# Fitting a helical minibinder to a virion structural protein

How can a helix grip a sheet? A helix uses most of its backbone hydrogen bonds internally, so its side chains must do nearly all the work. Here they face strands and loops that mix greasy side chains with hydroxyls, carboxylates and backbone groups. Covering the greasy parts is favorable, but polar groups that lose their water need new partners.

The target is a virion structural protein, or possibly one domain of it: MANTFKVVTKAGVTSADDIYTVAGSTTTVVLGVMVGNTTTGQITATVTLSSDTSNRAGANNEANQDVELVTNAPIPVGGTLELLSGNKVVMETTDVLKLTASGAADIALSIMEIT

The starting design is a 92-residue minibinder: SPELERMQERVARLRRKFMRAYVRAAREVEKLFAGDEELGAELLEEFFDIKRELNEQLVAAYGAGDLERVAAVSEEGIRRFQELEAKVARLN

Structure prediction before any mutation:
Amino acid sequence: MANTFKVVTKAGVTSADDIYTVAGSTTTVVLGVMVGNTTTGQITATVTLSSDTSNRAGANNEANQDVELVTNAPIPVGGTLELLSGNKVVMETTDVLKLTASGAADIALSIMEIT
Amino acid sequence: SPELERMQERVARLRRKFMRAYVRAAREVEKLFAGDEELGAELLEEFFDIKRELNEQLVAAYGAGDLERVAAVSEEGIRRFQELEAKVARLN
């Protein structure tokens, strides 16, 4: 078992985009999500966790489904949406973290990959 | 107003520089962590302490609608993350 800290970035996101997909045989702990507004006006951002892992729900529960961790969050001029202060999100192989932004936005993920 | 537009443009530029400084510092910590997990974890803690402090100041500035304060916190953040980048680079 190995722990690897990584930063994943994407610039200029203007629509729904897959930011990070967990690789095979990997568990990822998302330690922080930072979305920066690079425009001269307010934008909105939605961060989505997409997961199809059925075994996370247990034997009698529904399969995992896409959820919005934050929905249409306003980010003022020069603002940064910062998620997960003190909370952690765990992702498994094939899970995807997505960003939808109403204007050009930069995103940085701080993650720990466990292999 | 033209004055407001100039301040908004300055803030946007500073926020872009801030994000770059943040990412550069994170990448140096990434390298340190790969080579020395114990020391990397120490510097990772410092990295997130800085981030948390700046975020508290930014939330206050945005809540007050104070773009000059947003710019000032952003400049301080650029400086702090550039200093961390250099510090961690010397350890790599």
């Amino acid at each position: 078992m190995a722990n690897t800290f990584k930063v994943v970035t994407k610039a200029g996101v203007t629509s729904a985009d897959d930011i990070y997909t967990v690789a095979g045989s990997t568990t990822t702990v998302v330690l922080g999500v930072m979305v920066g507004n690079t425009t001269t006006g307010q934008i909105t951002a939605t961060v989505t966790l997409s997961s199809d892992t059925s075994n996370r729900a247990g034997a009698n529960n529904e399969a995992n489904q896409d959820v919005e961790l934050v929905t249409n969050a306003p980010i003022p001029v020069g603002g940064t949406l910062e998620l997960l202060s003190g909370n952690k999100v765990v992702m498994e192989t094939t899970d995807v973290l997505k960003l939808t932004a109403s204007g050009a936005a930069d995103i940085a993920l701080s993650i720990m990959e466990i292999t | 107003s033209p004055e407001l537009e100039r301040m908004q443009e300055r803030v946007a530029r500073l926020r872009r520089k801030f994000m770059r400084a943040y990412v550069r510092a994170a990448r140096e910590v990434e390298k340190l962590f790969a080579g020395d997990e114990e020391l990397g974890a120490e510097l990772l803690e410092e990295f997130f302490d800085i981030k948390r402090e700046l975020n508290e100041q930014l939330v206050a500035a945005y809540g007050a609608g104070d773009l000059e304060r947003v710019a000032a916190v952003s400049e301080e953040g650029i400086r702090r993350f550039q200093e961390l980048e250099a510090k961690v680079a010397r350890l790599n």

All structures and effects described here come from a structure prediction model, and real binding may differ. Each variant makes one edit to the baseline, the best design so far, and replaces it only if it does better.

## Helix 1 and the target's strands

Q: What does A26F, in the binder's first helix, do to the starting design?

A: The model finds this variant far less likely to bind. Ala26 rests against the target's Val7, and with phenylalanine there the binder cannot be placed reliably. The helix probably lies too close to the strand to admit a ring.

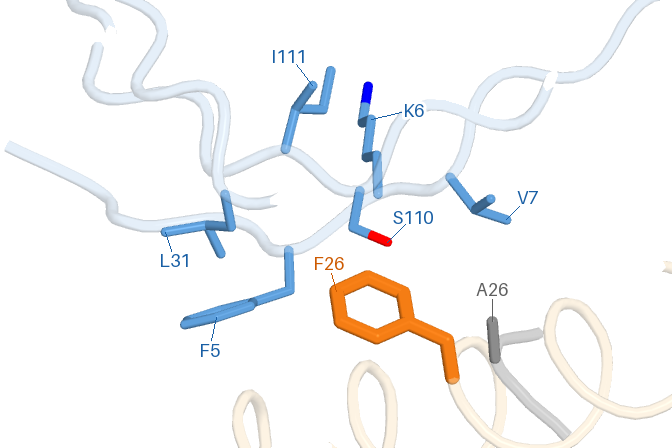
A26F is shown near target Phe5, Val7 and Ser110, with the old side chain gray, the new one orange and target residues blue. Only one of the repeated predictions is pictured each time, with dashes for its possible hydrogen bonds; only those that persist from model to model count as bonds in the text.

Q: How does F33P fare, further along that helix?

A: Predicted binding becomes much less likely. Phe33 covers the target's Asn3, Phe5 and Met112, whereas the proline variant has no dependable docked position. Proline removes the aromatic surface and also tends to disrupt helices, so either could be responsible.

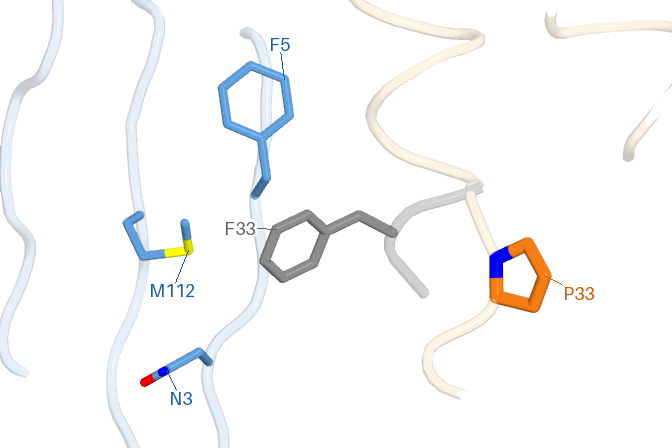
F33P is shown near target Asn3, Phe5 and Met112, with the variant laid onto the earlier design's pose.

Q: What about isoleucine at position 26, in A26I?

A: It is less likely to bind, by the model, though the drop is smaller than with phenylalanine. The docking is again uncertain. Even a branched aliphatic side chain seems too large for the space Ala26 fills beside target Val7.

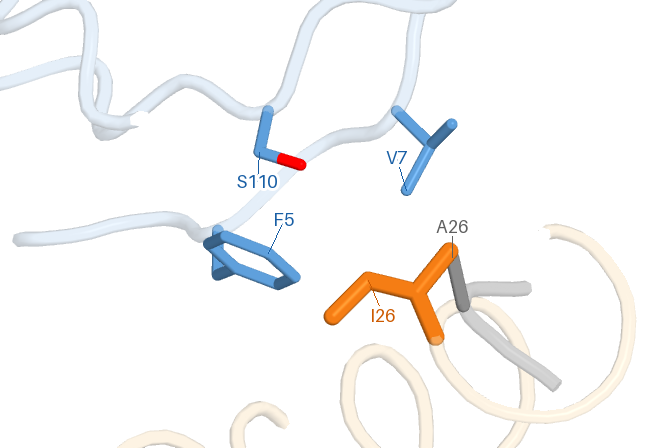
A26I is shown with target Phe5, Val7 and Ser110.

Q: What follows from Y22E, a turn earlier in the helix?

A: The modelled chance of binding falls. Tyr22 lies on target Met34 and hydrogen-bonds to Ser110, but the glutamate variant yields no trustworthy complex. Glutamate can accept hydrogen bonds, yet a charge is probably a poor substitute for a ring over methionine.

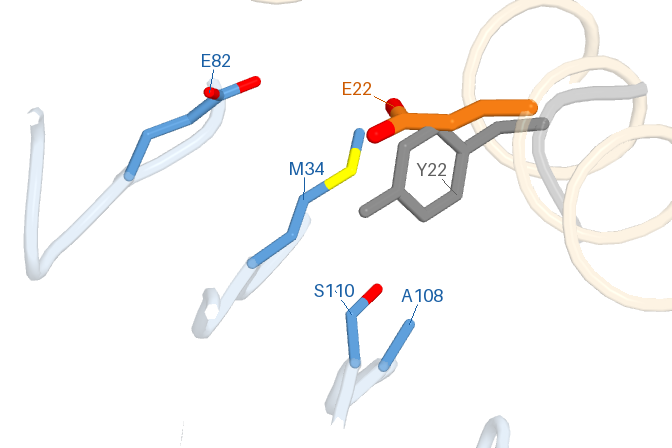
Y22E is shown among target Met34, Glu82, Ala108 and Ser110.

Q: How does the design respond to E30W?

A: By the model, it becomes far less likely to bind. Glu30 lies along target Phe5 and Lys6 and hydrogen-bonds to the backbone of Val7. With tryptophan, the model cannot settle on an arrangement. The large indole may fit poorly along this strand, and it cannot accept a hydrogen bond as a carboxylate does.

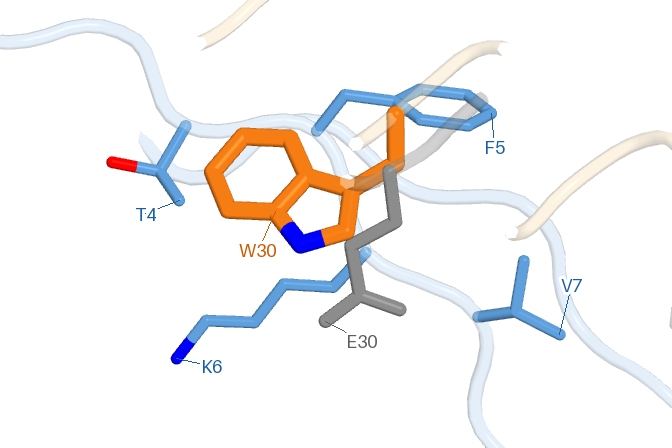
E30W is shown beside target Phe5, Lys6 and Val7.

Q: What happens with leucine at position 33, in F33L?

A: This variant is much less likely to bind in the prediction, and its placement is unreliable. Leucine is hydrophobic and comfortable in a helix, so those properties are apparently not enough. Spanning target Asn3, Phe5 and Met112 may take the broad, flat ring of phenylalanine.

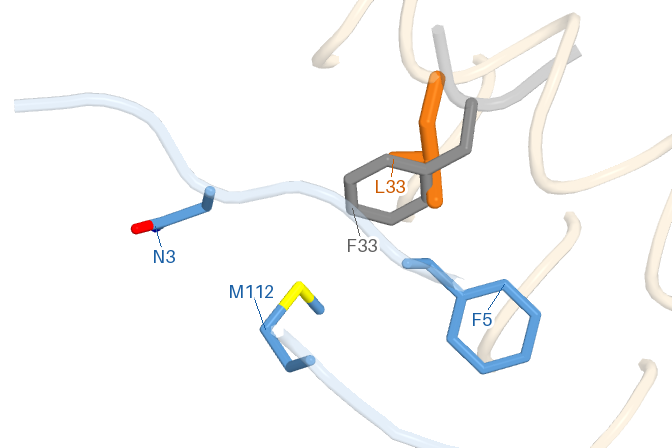
F33L is shown with target Asn3, Phe5 and Met112.

Q: And isoleucine at position 30, in E30I?

A: The model rates binding far less likely and offers no firm docking. Isoleucine is much smaller than tryptophan, so bulk alone is an unlikely explanation here. Its side chain cannot hydrogen-bond at all, which may leave the backbone of target Val7 without a partner.

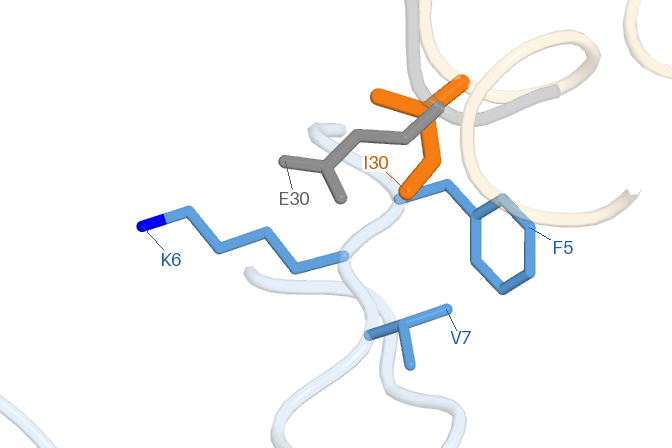
E30I is shown next to target Phe5, Lys6 and Val7.

Q: Where does E30Y leave the design?

A: It is less likely to bind, by the model, with a smaller loss than for tryptophan or isoleucine. Tyrosine's hydroxyl may recover some of glutamate's polar role, but the complex is too uncertain to show that. In the starting design, Glu30 and its bond to the target backbone remain preferred.

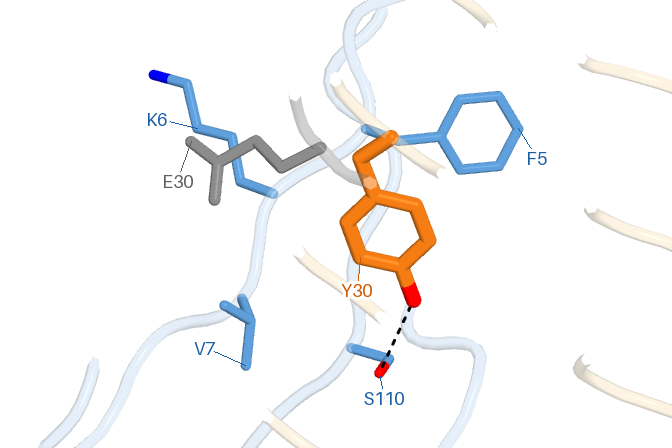
E30Y is shown with target Phe5, Lys6, Val7 and Ser110.

Q: What comes of M19Q, near the middle of helix 1?

A: The predicted likelihood of binding drops sharply. Met19 nestles against target Met34 and Asp106, while the glutamine variant finds no convincing position. The two side chains have similar reach, which suggests that methionine's nonpolar character matters. An amide would be costly to bury here.

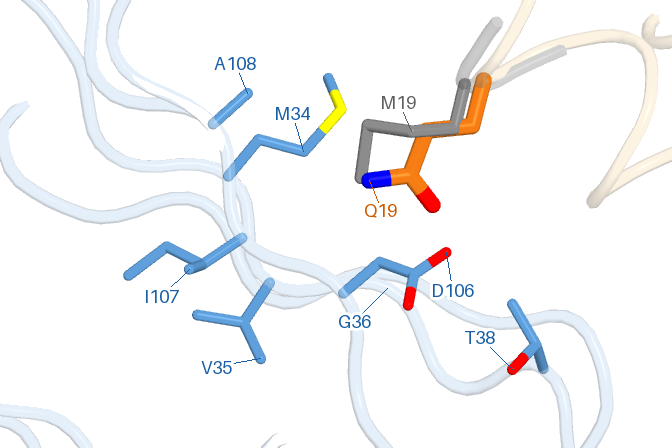
M19Q is shown near target Met34, Val35, Asp106 and Ala108.

Q: What is the effect of V23S?

A: Binding is less likely, according to the model. Val23 touches target Thr9, and with serine the docking becomes doubtful. Although two hydroxyls could pair in principle, threonine also has a methyl group, and valine's nonpolar contact seems to suit it better.

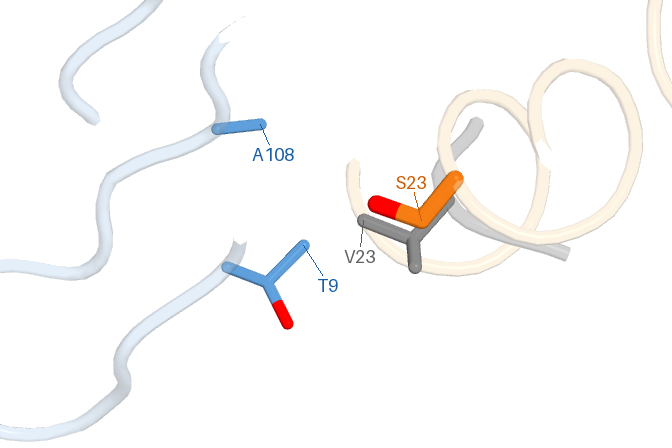
V23S is shown beside target Thr9 and Ala108.

Q: What if that valine becomes tyrosine, in V23Y?

A: The variant is far less likely to bind, by the model, and cannot be positioned with confidence. A ring probably crowds the space next to target Thr9. Together with the serine result, this points to a compact hydrophobic side chain at position 23.

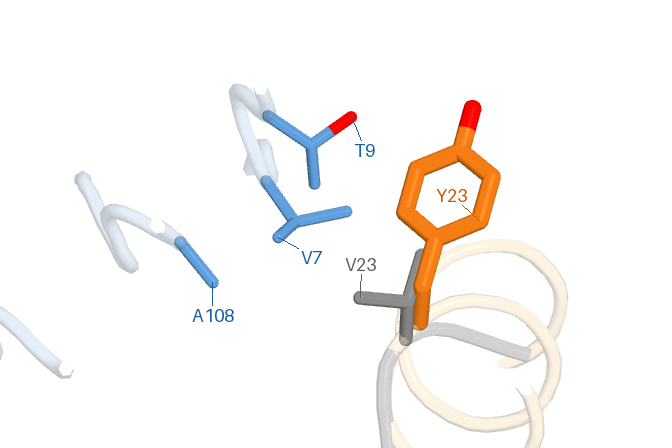
V23Y is shown with target Val7, Thr9 and Ala108.

## The Gly78 loop and the Phe5 patch

Q: How does Y62T, in the binder's second helix, compare with the baseline?

A: The model finds it about as likely to bind. Tyr62 lies against target Pro76 and Gly79 and hydrogen-bonds to the backbone of Gly78 and Gly79. Threonine keeps only the Pro76 contact. Meanwhile, binder Asn55 gains a hydrogen bond to target Glu82 and binder Val70 reaches Gly78, which may compensate. The baseline keeps its tyrosine.

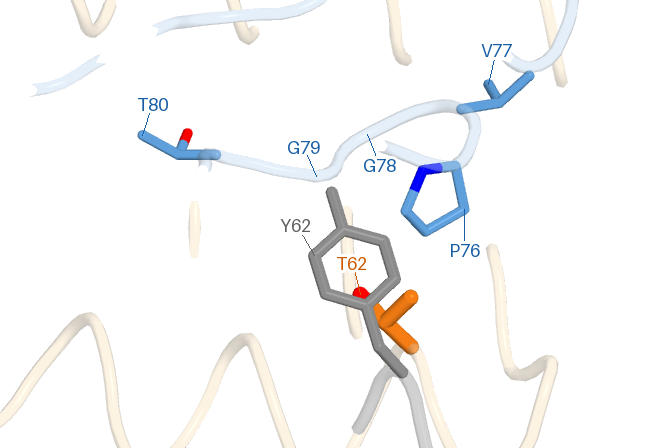
Y62T is shown beside the target stretch from Pro76 to Thr80.

Q: What does alanine do at position 33, in F33A?

A: Modelled binding is much less likely, and no reliable complex emerges. Alanine favors helices but leaves only a methyl group facing target Asn3, Phe5 and Met112. The loss of the ring, shared with the proline and leucine variants, is the simplest explanation for all of them.

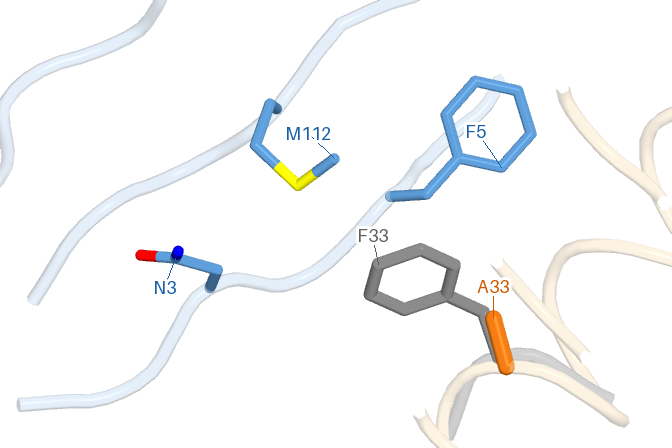
F33A is shown with target Asn3, Phe5 and Met112.

Q: And alanine at position 15, in R15A?

A: This variant is far more likely to bind, by the model. Arg15 touches target Gly78 and hydrogen-bonds to its backbone and to Thr80. Ala15 still touches Gly78 and bonds to Thr80 through its own backbone. Binder Phe18 and Met19 now reach Thr80, and Met19 also meets Val35.

Removing the long arginine probably lets the helix settle closer, which seems worth more than that side chain's hydrogen bonds. R15A is carried forward in the new baseline.

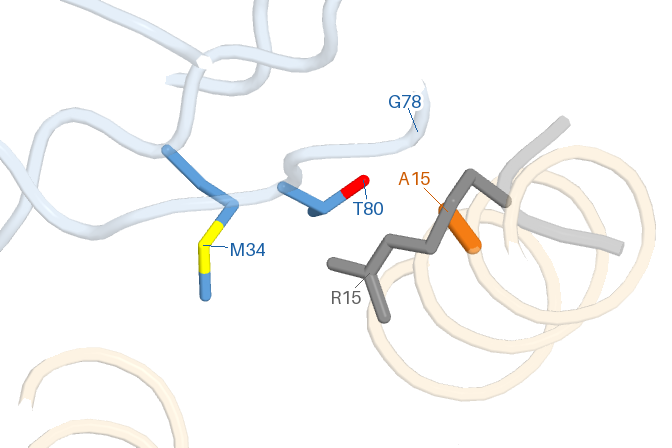
R15A is shown near target Met34, Gly78 and Thr80.

## Across the sheet, from Glu82 to Phe5

Q: On this baseline, what does M19A do?

A: It makes binding much less likely in the model. Met19 now contacts target Met34, Val35, Thr80 and Asp106, whereas alanine keeps no consistent hold on the target. The bond from binder Ala15 to Thr80 also disappears, as does the contact of binder Tyr62 with Gly78. Given the glutamine result, position 19 seems to need both length and nonpolar character.

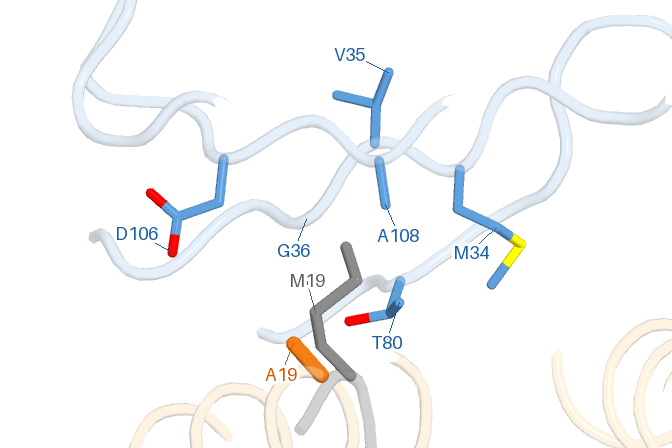
M19A is shown among target Met34, Val35, Thr80 and Asp106.

Q: How does N55Q, which adds one methylene in helix 2, turn out?

A: The model judges it more likely to bind. Asn55 touches target Glu82 and hydrogen-bonds to its backbone. Gln55 does the same, but also bonds to the Thr80 backbone and lies against Met34 and Leu81. The extra length plausibly lets the amide pair more fully with the strand.

Elsewhere, binder Arg16 and Tyr62 gain bonds to the backbone of target Thr38 and Thr80, respectively. Binder Ala15 loses its bond to Thr80, Tyr22 its bond to Ser110, and Phe48 its contact with Phe5. N55Q joins R15A in the baseline.

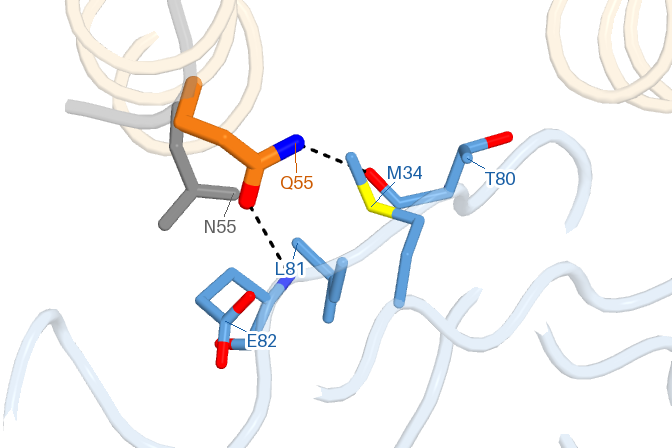
N55Q is shown with target Met34, Thr80, Leu81 and Glu82.

Q: What happens when E30Y is made on the R15A+N55Q baseline?

A: The predicted chance of binding is essentially unchanged. Tyr30 gives up glutamate's bond to the target Val7 backbone, but lies along Phe5, Lys6, Val7 and Ser110 and hydrogen-bonds to Ser110. Binder Val23 and Arg27 gain contact with Val7, while Arg16 loses its bond to Thr38, Arg27 its bond to Thr9, and Val29 its contact with Phe5.

The same edit sets the starting design back, so a better fit elsewhere may be what makes this exchange tolerable. Glu30 stays.

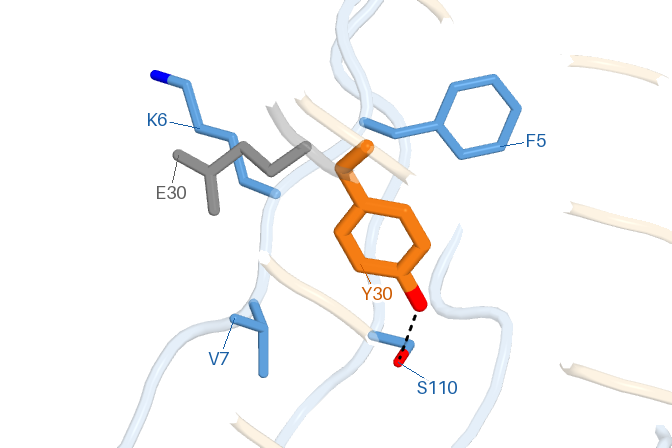
E30Y is shown on this baseline with target Phe5, Lys6, Val7 and Ser110.

Q: What does K51H change, in helix 2?

A: The variant is less likely to bind, by the model. Lys51 and His51 both touch target Met34 and Glu82, but only lysine forms a salt bridge with Glu82. Histidine is shorter and mostly neutral, which probably explains the difference.

Binder Gln55 and Tyr62 also lose their bonds to the Thr80 backbone, and Gln55 leaves Met34. Gains at binder Phe18, Tyr22 and Tyr62 apparently do not make up for this.

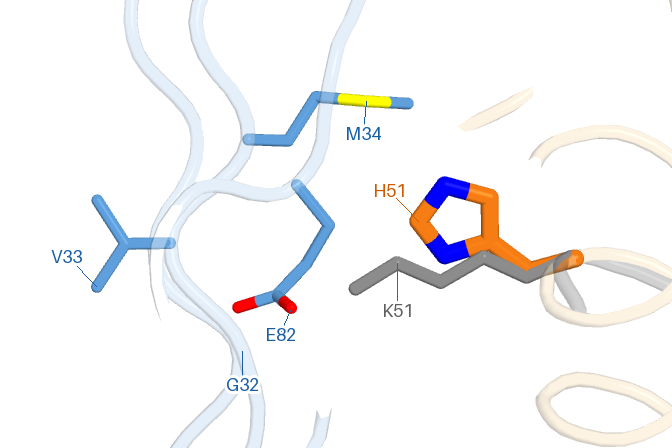
K51H is shown near target Met34 and Glu82.

Q: How does tyrosine fare at position 55, in Q55Y?

A: Binding becomes far less likely in the prediction. Tyr55 touches only target Glu82, giving up glutamine's contacts with Met34 and Leu81 and its bonds to the Thr80 and Glu82 backbone. A rigid ring seems unable to follow the strand as a flexible amide does.

Binder Met19 also leaves Asp106, and Tyr62 loses its Gly78 contact and Thr80 bond. Hydrogen bonds gained by Ala15 and Tyr62 do not rescue the variant, so Gln55 stays.

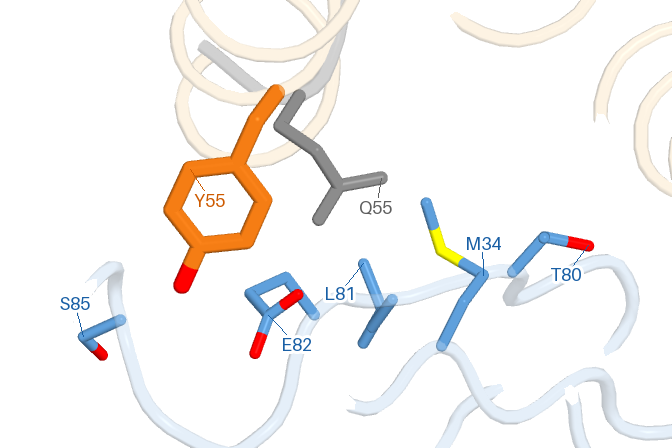
Q55Y is shown with target Met34, Thr80, Leu81 and Glu82.

## What this target wants from a binder

The best design overall is R15A+N55Q. By the model, it is far more likely to bind than the starting design, and its interface is predicted with confidence.

Its sequence is: SPELERMQERVARLARKFMRAYVRAAREVEKLFAGDEELGAELLEEFFDIKRELQEQLVAAYGAGDLERVAAVSEEGIRRFQELEAKVARLN

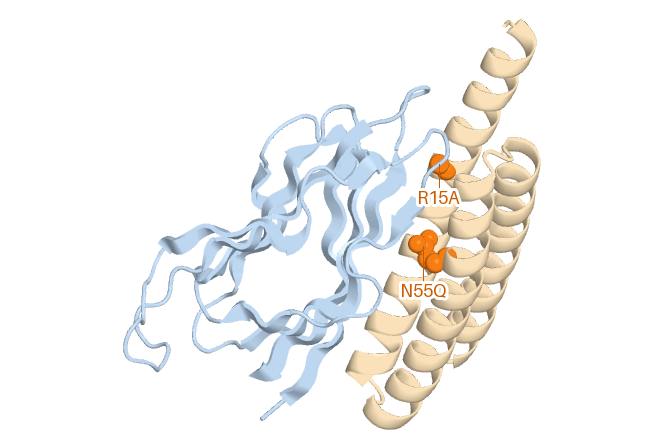
The final complex is shown with the target pale blue, the binder pale orange and the side chains that differ from the start as orange spheres.

The predictions favor a close-lying first helix with carefully sized side chains. Small residues suit binder position 15, beside target Gly78, and position 26, against Val7. Between them, the model prefers long, nonpolar Met19 and aromatic Tyr22 around target Met34, and compact Val23 against Thr9. Phe33 covers the target's Phe5 and Met112, and none of its tested replacements comes close. Glu30 pairs with the Val7 backbone, with tyrosine a comparable option only in the improved design.

On the second helix, the predictions favor polar side chains with reach: Lys51 for a salt bridge to target Glu82, and Gln55 for the backbone of Thr80 and Glu82. Position 62 looks more forgiving, at least of threonine in the starting design.

The modelled results argue against bulk at positions 15, 23 and 26, and against shortening Met19 or putting polar side chains in place of Met19 or Val23. They also disfavor losing the ring at 22 or 33, tryptophan or isoleucine at 30, histidine at 51 and tyrosine at 55. Throughout, a hydrogen bond appears worth keeping only when the side chain that makes it also lets its neighbors fit.